# A nanobody for the RNA-binding domain of Francisella ribonuclease 3

A leucine sits near the end of this target's last helix, a greasy side chain just ahead of a short polar tail. It belongs to the double-stranded RNA-binding domain (DRBM) of ribonuclease 3 from Francisella tularensis subsp. mediasiatica.

Target sequence: DSKSKLQEILLQNALSLPEYSIETIDGKDHEQQFTVVAVSKDLNLRVKAQGTSRKKAEQKTAEKMIEMLSQ

Starting nanobody: QVQLQESGGGLVQAGGSLRLSCAASGSTSIPRVSGWYRQAPGKQRELLASIQLSGSPDYADSVKDRFTISRDNAKNTVYLQINSLKPEDTAVYYCNSLILISEFRFTLYWGQGTQVTVSS

Predicted starting complex, target first:
């Protein structure tokens, strides 16, 4: 999954792992929207994404960070 | 190989301004993110500002009203405009840049630093 792939990329480059945090949770009980921020202090990168659960939002933020580290 | 060179430092009176430059040579690759840091004697190096490839900047709270980071991709150069300088801004200022070597292989390069001295 994207979080595991991002971890592998960062460790292979001798960098620390990103920190994930929830920025907001919006919506009703069964229609919640989580906004998660991922921060890599070593790279000075900050990305965020939304998902229907914390885990899904974290995967999407990891996917975005991977995209920034690729061509 | 890739080298980063800071310039634009010097001696300036309190309330003055300087424009620091960080020029990259030895690579045509555009940095994914670049940052400006400073280190005063006896203190740890601190992050002041960063700028992503998109042009999106981020600032430390201590300097966000006085410092502006920008980039010129054609010149492969990143700038830090530092205004309303105070004696406590005296430090060596460093830049760094994250440069991709190949897919998912990248290196964080650092410059040698440029001295900024603010007199009262």
């Amino acid at each position: 999954d994207s979080k595991s792939k991002l971890q592998e990329i960062l460790l292979q480059n001798a960098l620390s792992l990103p920190e994930y945090s929830i920025e907001t949770i919006d919506g009703k009980d069964h229609e919640q929207q989580f906004t998660v921020v991922a921060v890599s202090k070593d790279l000075n990168l900050r990305v965020k994404a939304q998902g229907t659960s914390r885990k899904k939002a974290e995967q999407k933020t990891a996917e975005k960070m991977i995209e920034m580290l690729s061509q | 190989q890739v080298q980063l060179q800071e310039s634009g430092g010097g001696l300036v009176q309190a309330g003055g301004s300087l424009r620091l430059s960080c020029a990259a040579s030895g690579s045509t690759s555009i940095p994914r993110v670049s940052g400006w840091y400073r280190q005063a004697p006896g203190k740890q190096r601190e992050l002041l500002a960063s700028i992503q490839l998109s042009g999106s900047p981020d600032y430390a709270d201590s300097v966000k009203d006085r410092f502006t980071i920008s980039r010129d991709n054609a010149k492969n150069t990143v700038y830090l405009q530092i205004n309303s300088l105070k004696p406590e801004d005296t430090a060596v200022y460093y830049c760094n840049s994250l440069i991709l070597i190949s897919e998912f292989r990248f290196t964080l390069y650092w410059g040698q630093g440029t001295q900024v001295t603010v007199s009262s």

All structures and binding outcomes here are in silico predictions, with nothing measured. Residues are numbered sequentially along each chain, without an antibody numbering scheme. Each mutant alters the nanobody and is compared with the parent sequence, meaning the best design so far. At the outset, the model cannot place the nanobody on the target with confidence.

## The CDR1 and CDR3 loops

What does R32→A do in CDR1?

Prediction: The modelled interaction gets weaker. A long, positive side chain shrinks to a methyl group, but neither version docks reliably, so there are no contacts to explain the drop.

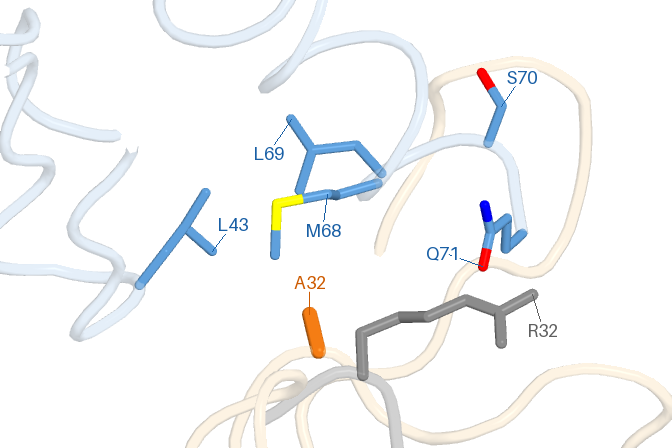
R32→A near target M68, L69 and S70, with the old side chain gray, the new one orange and target residues blue. Throughout, dashed lines are the polar contacts of just the one model drawn; the text goes by what most predictions agree on, which may be fewer bonds.

How about I30→S + L100→R + F106→Y, across CDR1 and CDR3?

Prediction: The calculation disfavors the trio. All three make the loops more polar, but the placement remains uncertain and none can be singled out. The starting sequence stays.

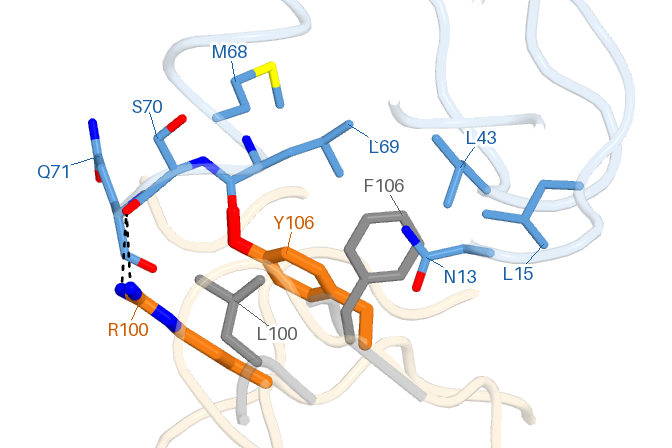
L100→R and F106→Y with target N13, L15, L43 and L69.

What happens with T107→N in CDR3?

Prediction: The effect is computed to be positive, and this becomes the parent sequence. The nanobody now has a definable position on the target, yet N107 makes no lasting contact. Asparagine lacks threonine's beta branch, so it may act through the loop's shape.

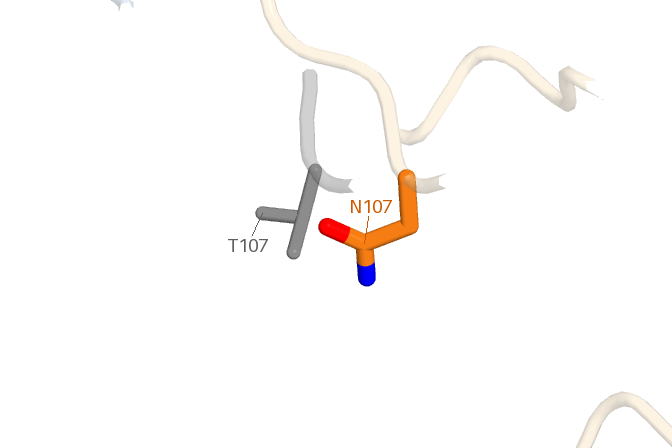
T107→N, with no target residue near enough to draw.

## Between the target's helices and along its strand

How does Q52→L + F104→Y + F106→Y fare?

Prediction: Predicted affinity is far lower. In the parent, CDR2's Q52 rests on target L45 and hydrogen-bonds to the backbone of target R46. In CDR3, F104 lies against target K5, I9, I66, L69 and S70, while its backbone bonds to N13 and L69. F106 covers target N13, L15, L43 and L69. The mutant has no dependable docking position.

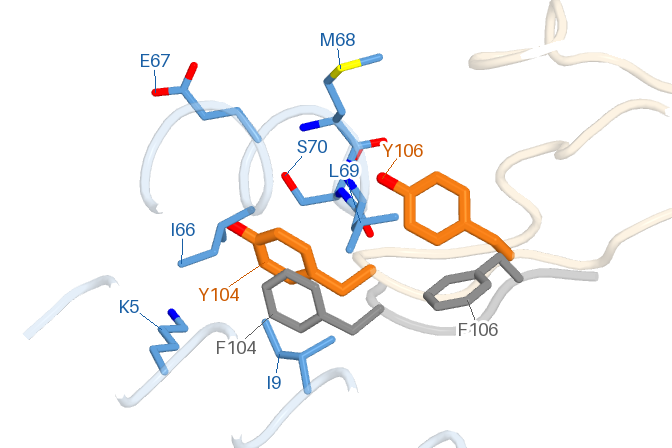
F104→Y and F106→Y laid onto the parent's pose, near target K5, I9, I66 and L69.

And F106→Y by itself?

Prediction: It is predicted to destabilize the complex greatly. One added hydroxyl is enough to leave the placement uncertain. In this parent, the ring sits among three target leucines, which may offer a hydroxyl little to pair with.

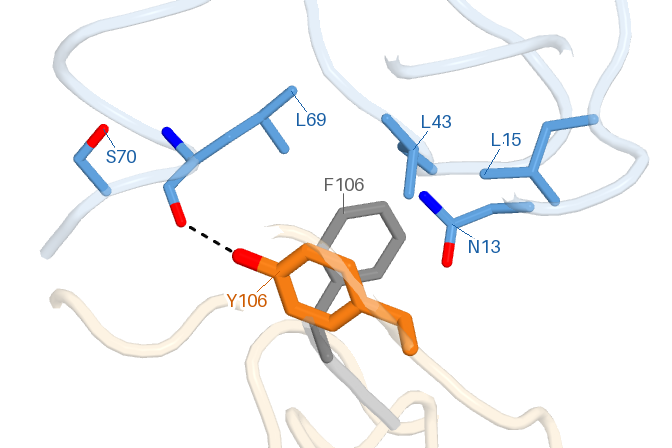
F106→Y beside target N13, L15, L43 and L69.

What comes of L100→F + E103→P + F104→Y, all in CDR3?

Prediction: The modelled interaction gets much weaker, and the docking becomes unreliable. The parent's L100 leans on target L69 and S70, E103 on S70, and F104 spans both helices. Added bulk or a stiff proline could disturb that fit, though the effects cannot be separated.

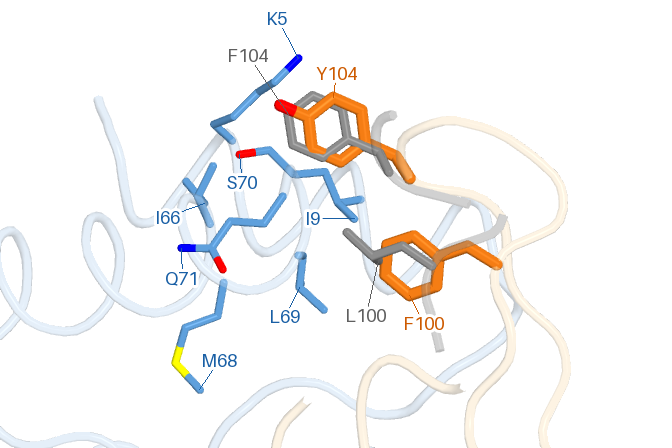
L100→F and F104→Y near target I9, I66, L69 and S70.

What does Q52→L + F104→Y do?

Prediction: The pair is strongly disfavored by the calculation, again with no settled pose. Leucine cannot make the hydrogen bond from Q52 to the target's R46 backbone, and tyrosine adds a hydroxyl to the ring against target I9 and I66. Either could matter. The parent still carries only T107→N.

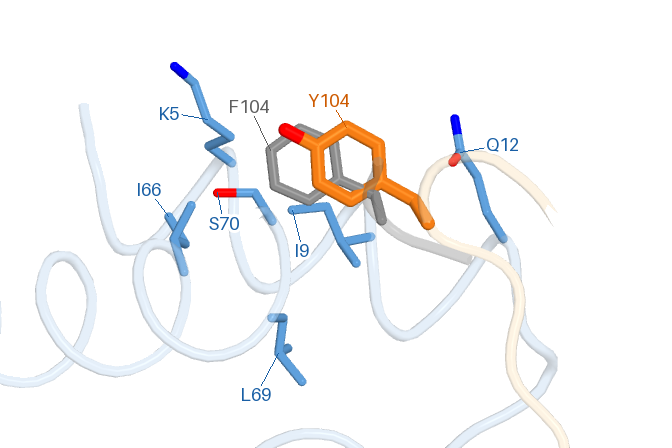
F104→Y near target K5, I9, I66 and L69.

## Around target L69 and N13

What happens when R32→A + L100→R come together?

Prediction: Predicted affinity is higher, and both substitutions join the parent sequence. R32 gives up its hydrogen bonds to the backbone of target M68 and S70, and the small A32 settles against target L69. Where L100 lay on target L69 and S70, R100 only grazes S70.

The whole nanobody shifts. Its framework L47 and CDR2 S50 now meet target N44, with S50 forming a hydrogen bond, while F104 loses its contact with target I9 and its backbone bonds to N13 and L69. Both substitutions appeared in disfavored mutants earlier, so their value seems to depend on each other or on N107.

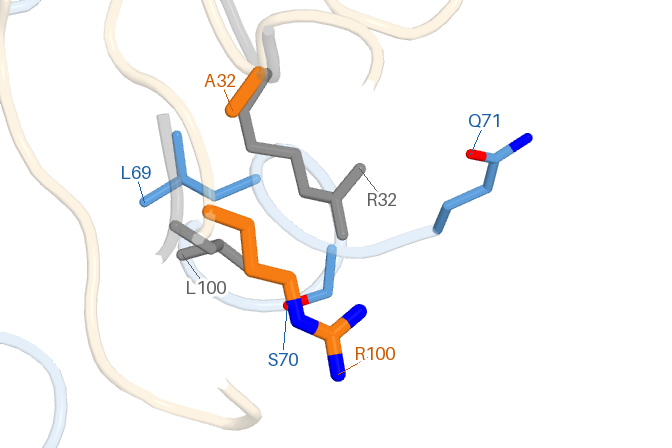
R32→A and L100→R, with the two binders superimposed, beside target L69, S70 and Q71.

How does L53→I + R105→L + F106→T turn out?

Prediction: The predicted effect is strongly negative, and the model can no longer place the nanobody. In the parent, CDR2's L53 rests on target S70 and Q71, and R105 just brushes target Q12. F106 now covers target I9 and L69, its backbone bonded to N13. Trading that ring for a small threonine is a plausible cause, though it is not isolated.

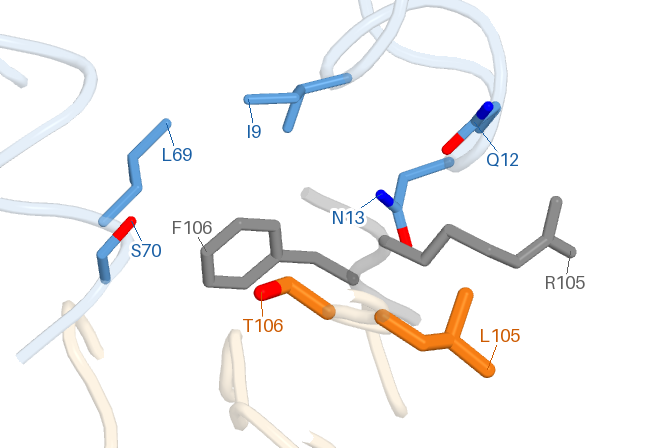
R105→L and F106→T near target I9, Q12, N13 and L69.

What about L108→D, further along CDR3?

Prediction: This one substitution is predicted to destabilize the complex severely, leaving no reliable pose. L108 nestles against target N13 and L15 and bonds to N13 through its backbone. Aspartate has the same backbone, so the likely problem is a short, charged side chain where a leucine met another leucine.

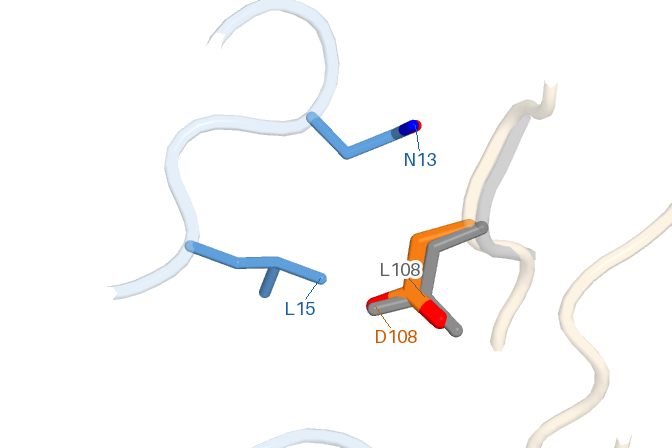
L108→D laid onto the parent's pose, beside target N13 and L15.

What is the effect of D58→L + F106→L + L108→T?

Prediction: Predicted affinity is much lower, with the docking again uncertain. Leucine cannot keep the hydrogen bond from CDR2's D58 to target N44. Meanwhile, the side chains covering target I9, L69 and L15 both shrink, and the blame cannot be divided. The parent is unchanged.

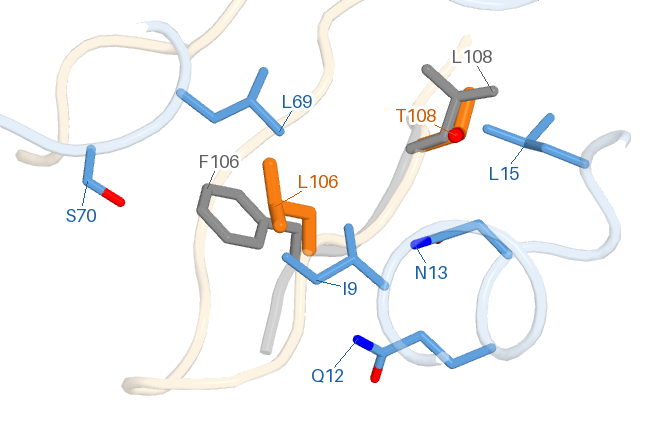
F106→L and L108→T laid onto the parent's pose, near target I9, N13, L15 and L69.

## The target's strand and the helix face beside it

What does the model make of Q52→L + I99→V + F106→Y?

Prediction: The modelled interaction gets stronger, and all three are carried forward. L52 keeps the contact with target L45, and in this pose Q52 has no hydrogen bond to lose. Y106 still covers target I9 and L69, adding a backbone bond to Q12 alongside the one to N13. CDR3 position 99 has no stable contact either way, and the nanobody's V33 and L98 lose their packing on target L45 and L43, respectively.

No single substitution can take the credit. Still, the tyrosine that was so costly alone is now accommodated, perhaps because the shifted pose gives its ring different neighbors.

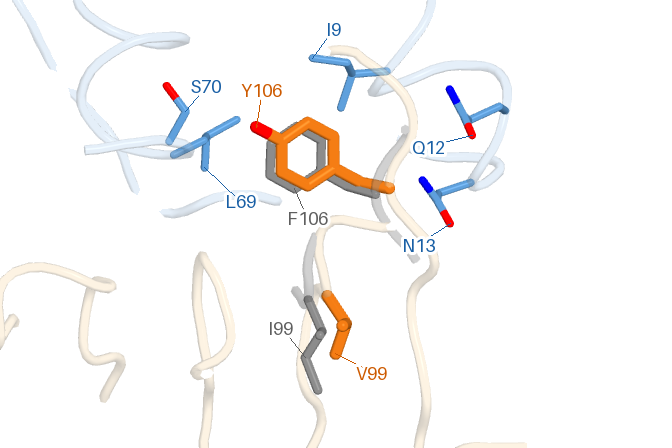
I99→V and F106→Y with target I9, Q12, N13 and L69.

How does V33→L + D58→S + F104→Y compare?

Prediction: The calculation favors it, making it the new parent sequence. In CDR1, V33 only skims target L43 and L69, whereas the longer L33 packs against L43. S58 gives up the hydrogen bond to target N44, and Y104 lies on target K5 and I66 as F104 did. Better nonpolar contact at position 33 may contribute, but it is not tested alone.

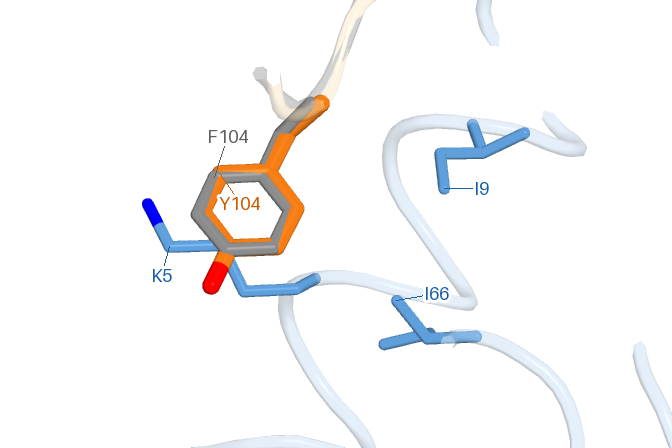
F104→Y against target K5, I9 and I66.

## Target Q12, Q71 and the surrounding surface

What follows from T28→S + L53→N + R105→N?

Prediction: Predicted affinity is about the same, so the parent stays. CDR1 position 28 has no consistent contact, and N53 rests on target Q71 as leucine did. N105 gains a hydrogen bond to target Q12, but packing is lost between S50 and target N44 and between L98 and target L69. Gain and loss may cancel.

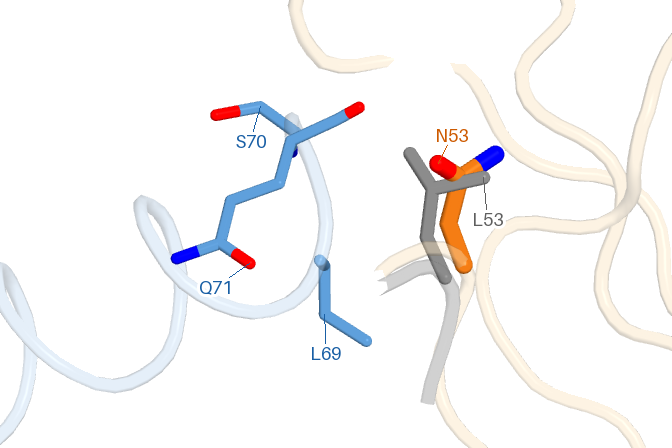
L53→N beside target L69, S70 and Q71.

Where does L52→T + Y104→D + R105→Q lead?

Prediction: The modelled interaction gets far weaker. L52 packs against target L45 and M68, which the shorter threonine hardly reaches. D104 makes only glancing contact with target K5, I9 and Q12, so the nearby lysine seems not to compensate for the lost ring. Position 105 skims target Q12 either way. Reduced packing at 52 and 104 is the likeliest explanation.

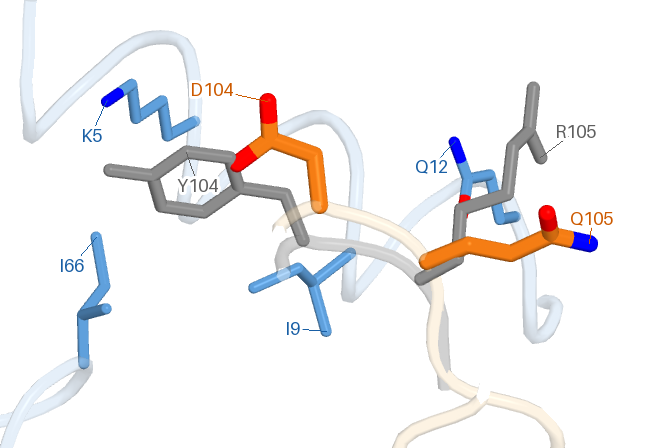
Y104→D and R105→Q near target K5, I9, Q12 and I66.

And S29→L in CDR1?

Prediction: The predicted effect is neutral, and the parent is kept. Neither residue holds a contact with the target, so the extra hydrophobic surface probably has nothing to cover.

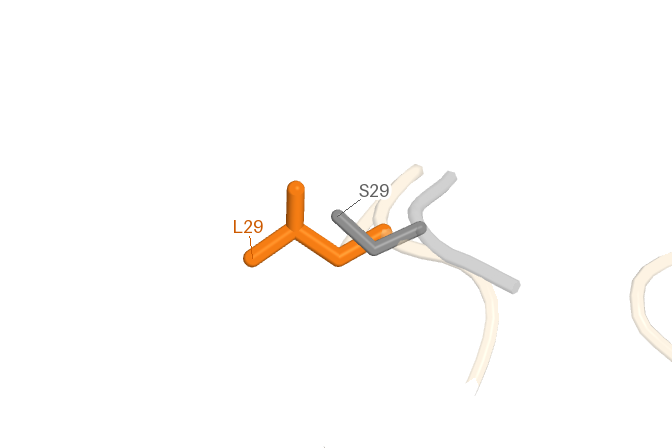
S29→L, with no target residue within drawing range.

## What this target wants

The best design carries R32→A + V33→L + Q52→L + D58→S + I99→V + L100→R + F104→Y + F106→Y + T107→N. Its predicted binding is far stronger than the starting nanobody's, though confidence in the interface is only moderate.

Final sequence: QVQLQESGGGLVQAGGSLRLSCAASGSTSIPALSGWYRQAPGKQRELLASILLSGSPSYADSVKDRFTISRDNAKNTVYLQINSLKPEDTAVYYCNSLVRISEYRYNLYWGQGTQVTVSS

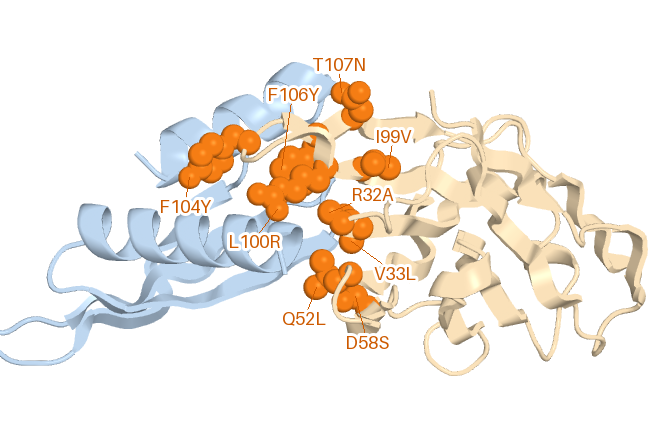
The whole final complex, target pale blue and nanobody pale orange, with side chains that differ from the start as orange spheres.

The predictions favor nonpolar cover across the target's two helices, led by CDR3. That means an aromatic ring at 104 against target K5 and I66, another at 106 over I9 and L69, and leucine at 108 beside L15. The backbones of 106 and 108 hydrogen-bond to target N13.

Around this core, the favored design sets a small A32 and L98 against target L69, L33 against L43, and L52 against L45 and M68. The nanobody's L47 and S50 meet target N44, with serine supplying a hydrogen bond. Positions 28, 29, 53 and 105 appear more forgiving.

The clearest thing to avoid is aspartate at 108. Mutants that remove the ring at 104 or 106, or put threonine at 52 or 108, are also disfavored, though only tested in combination. Finally, the calculation judges each side chain in context, so a substitution disfavored in one pose deserves another look when the pose shifts.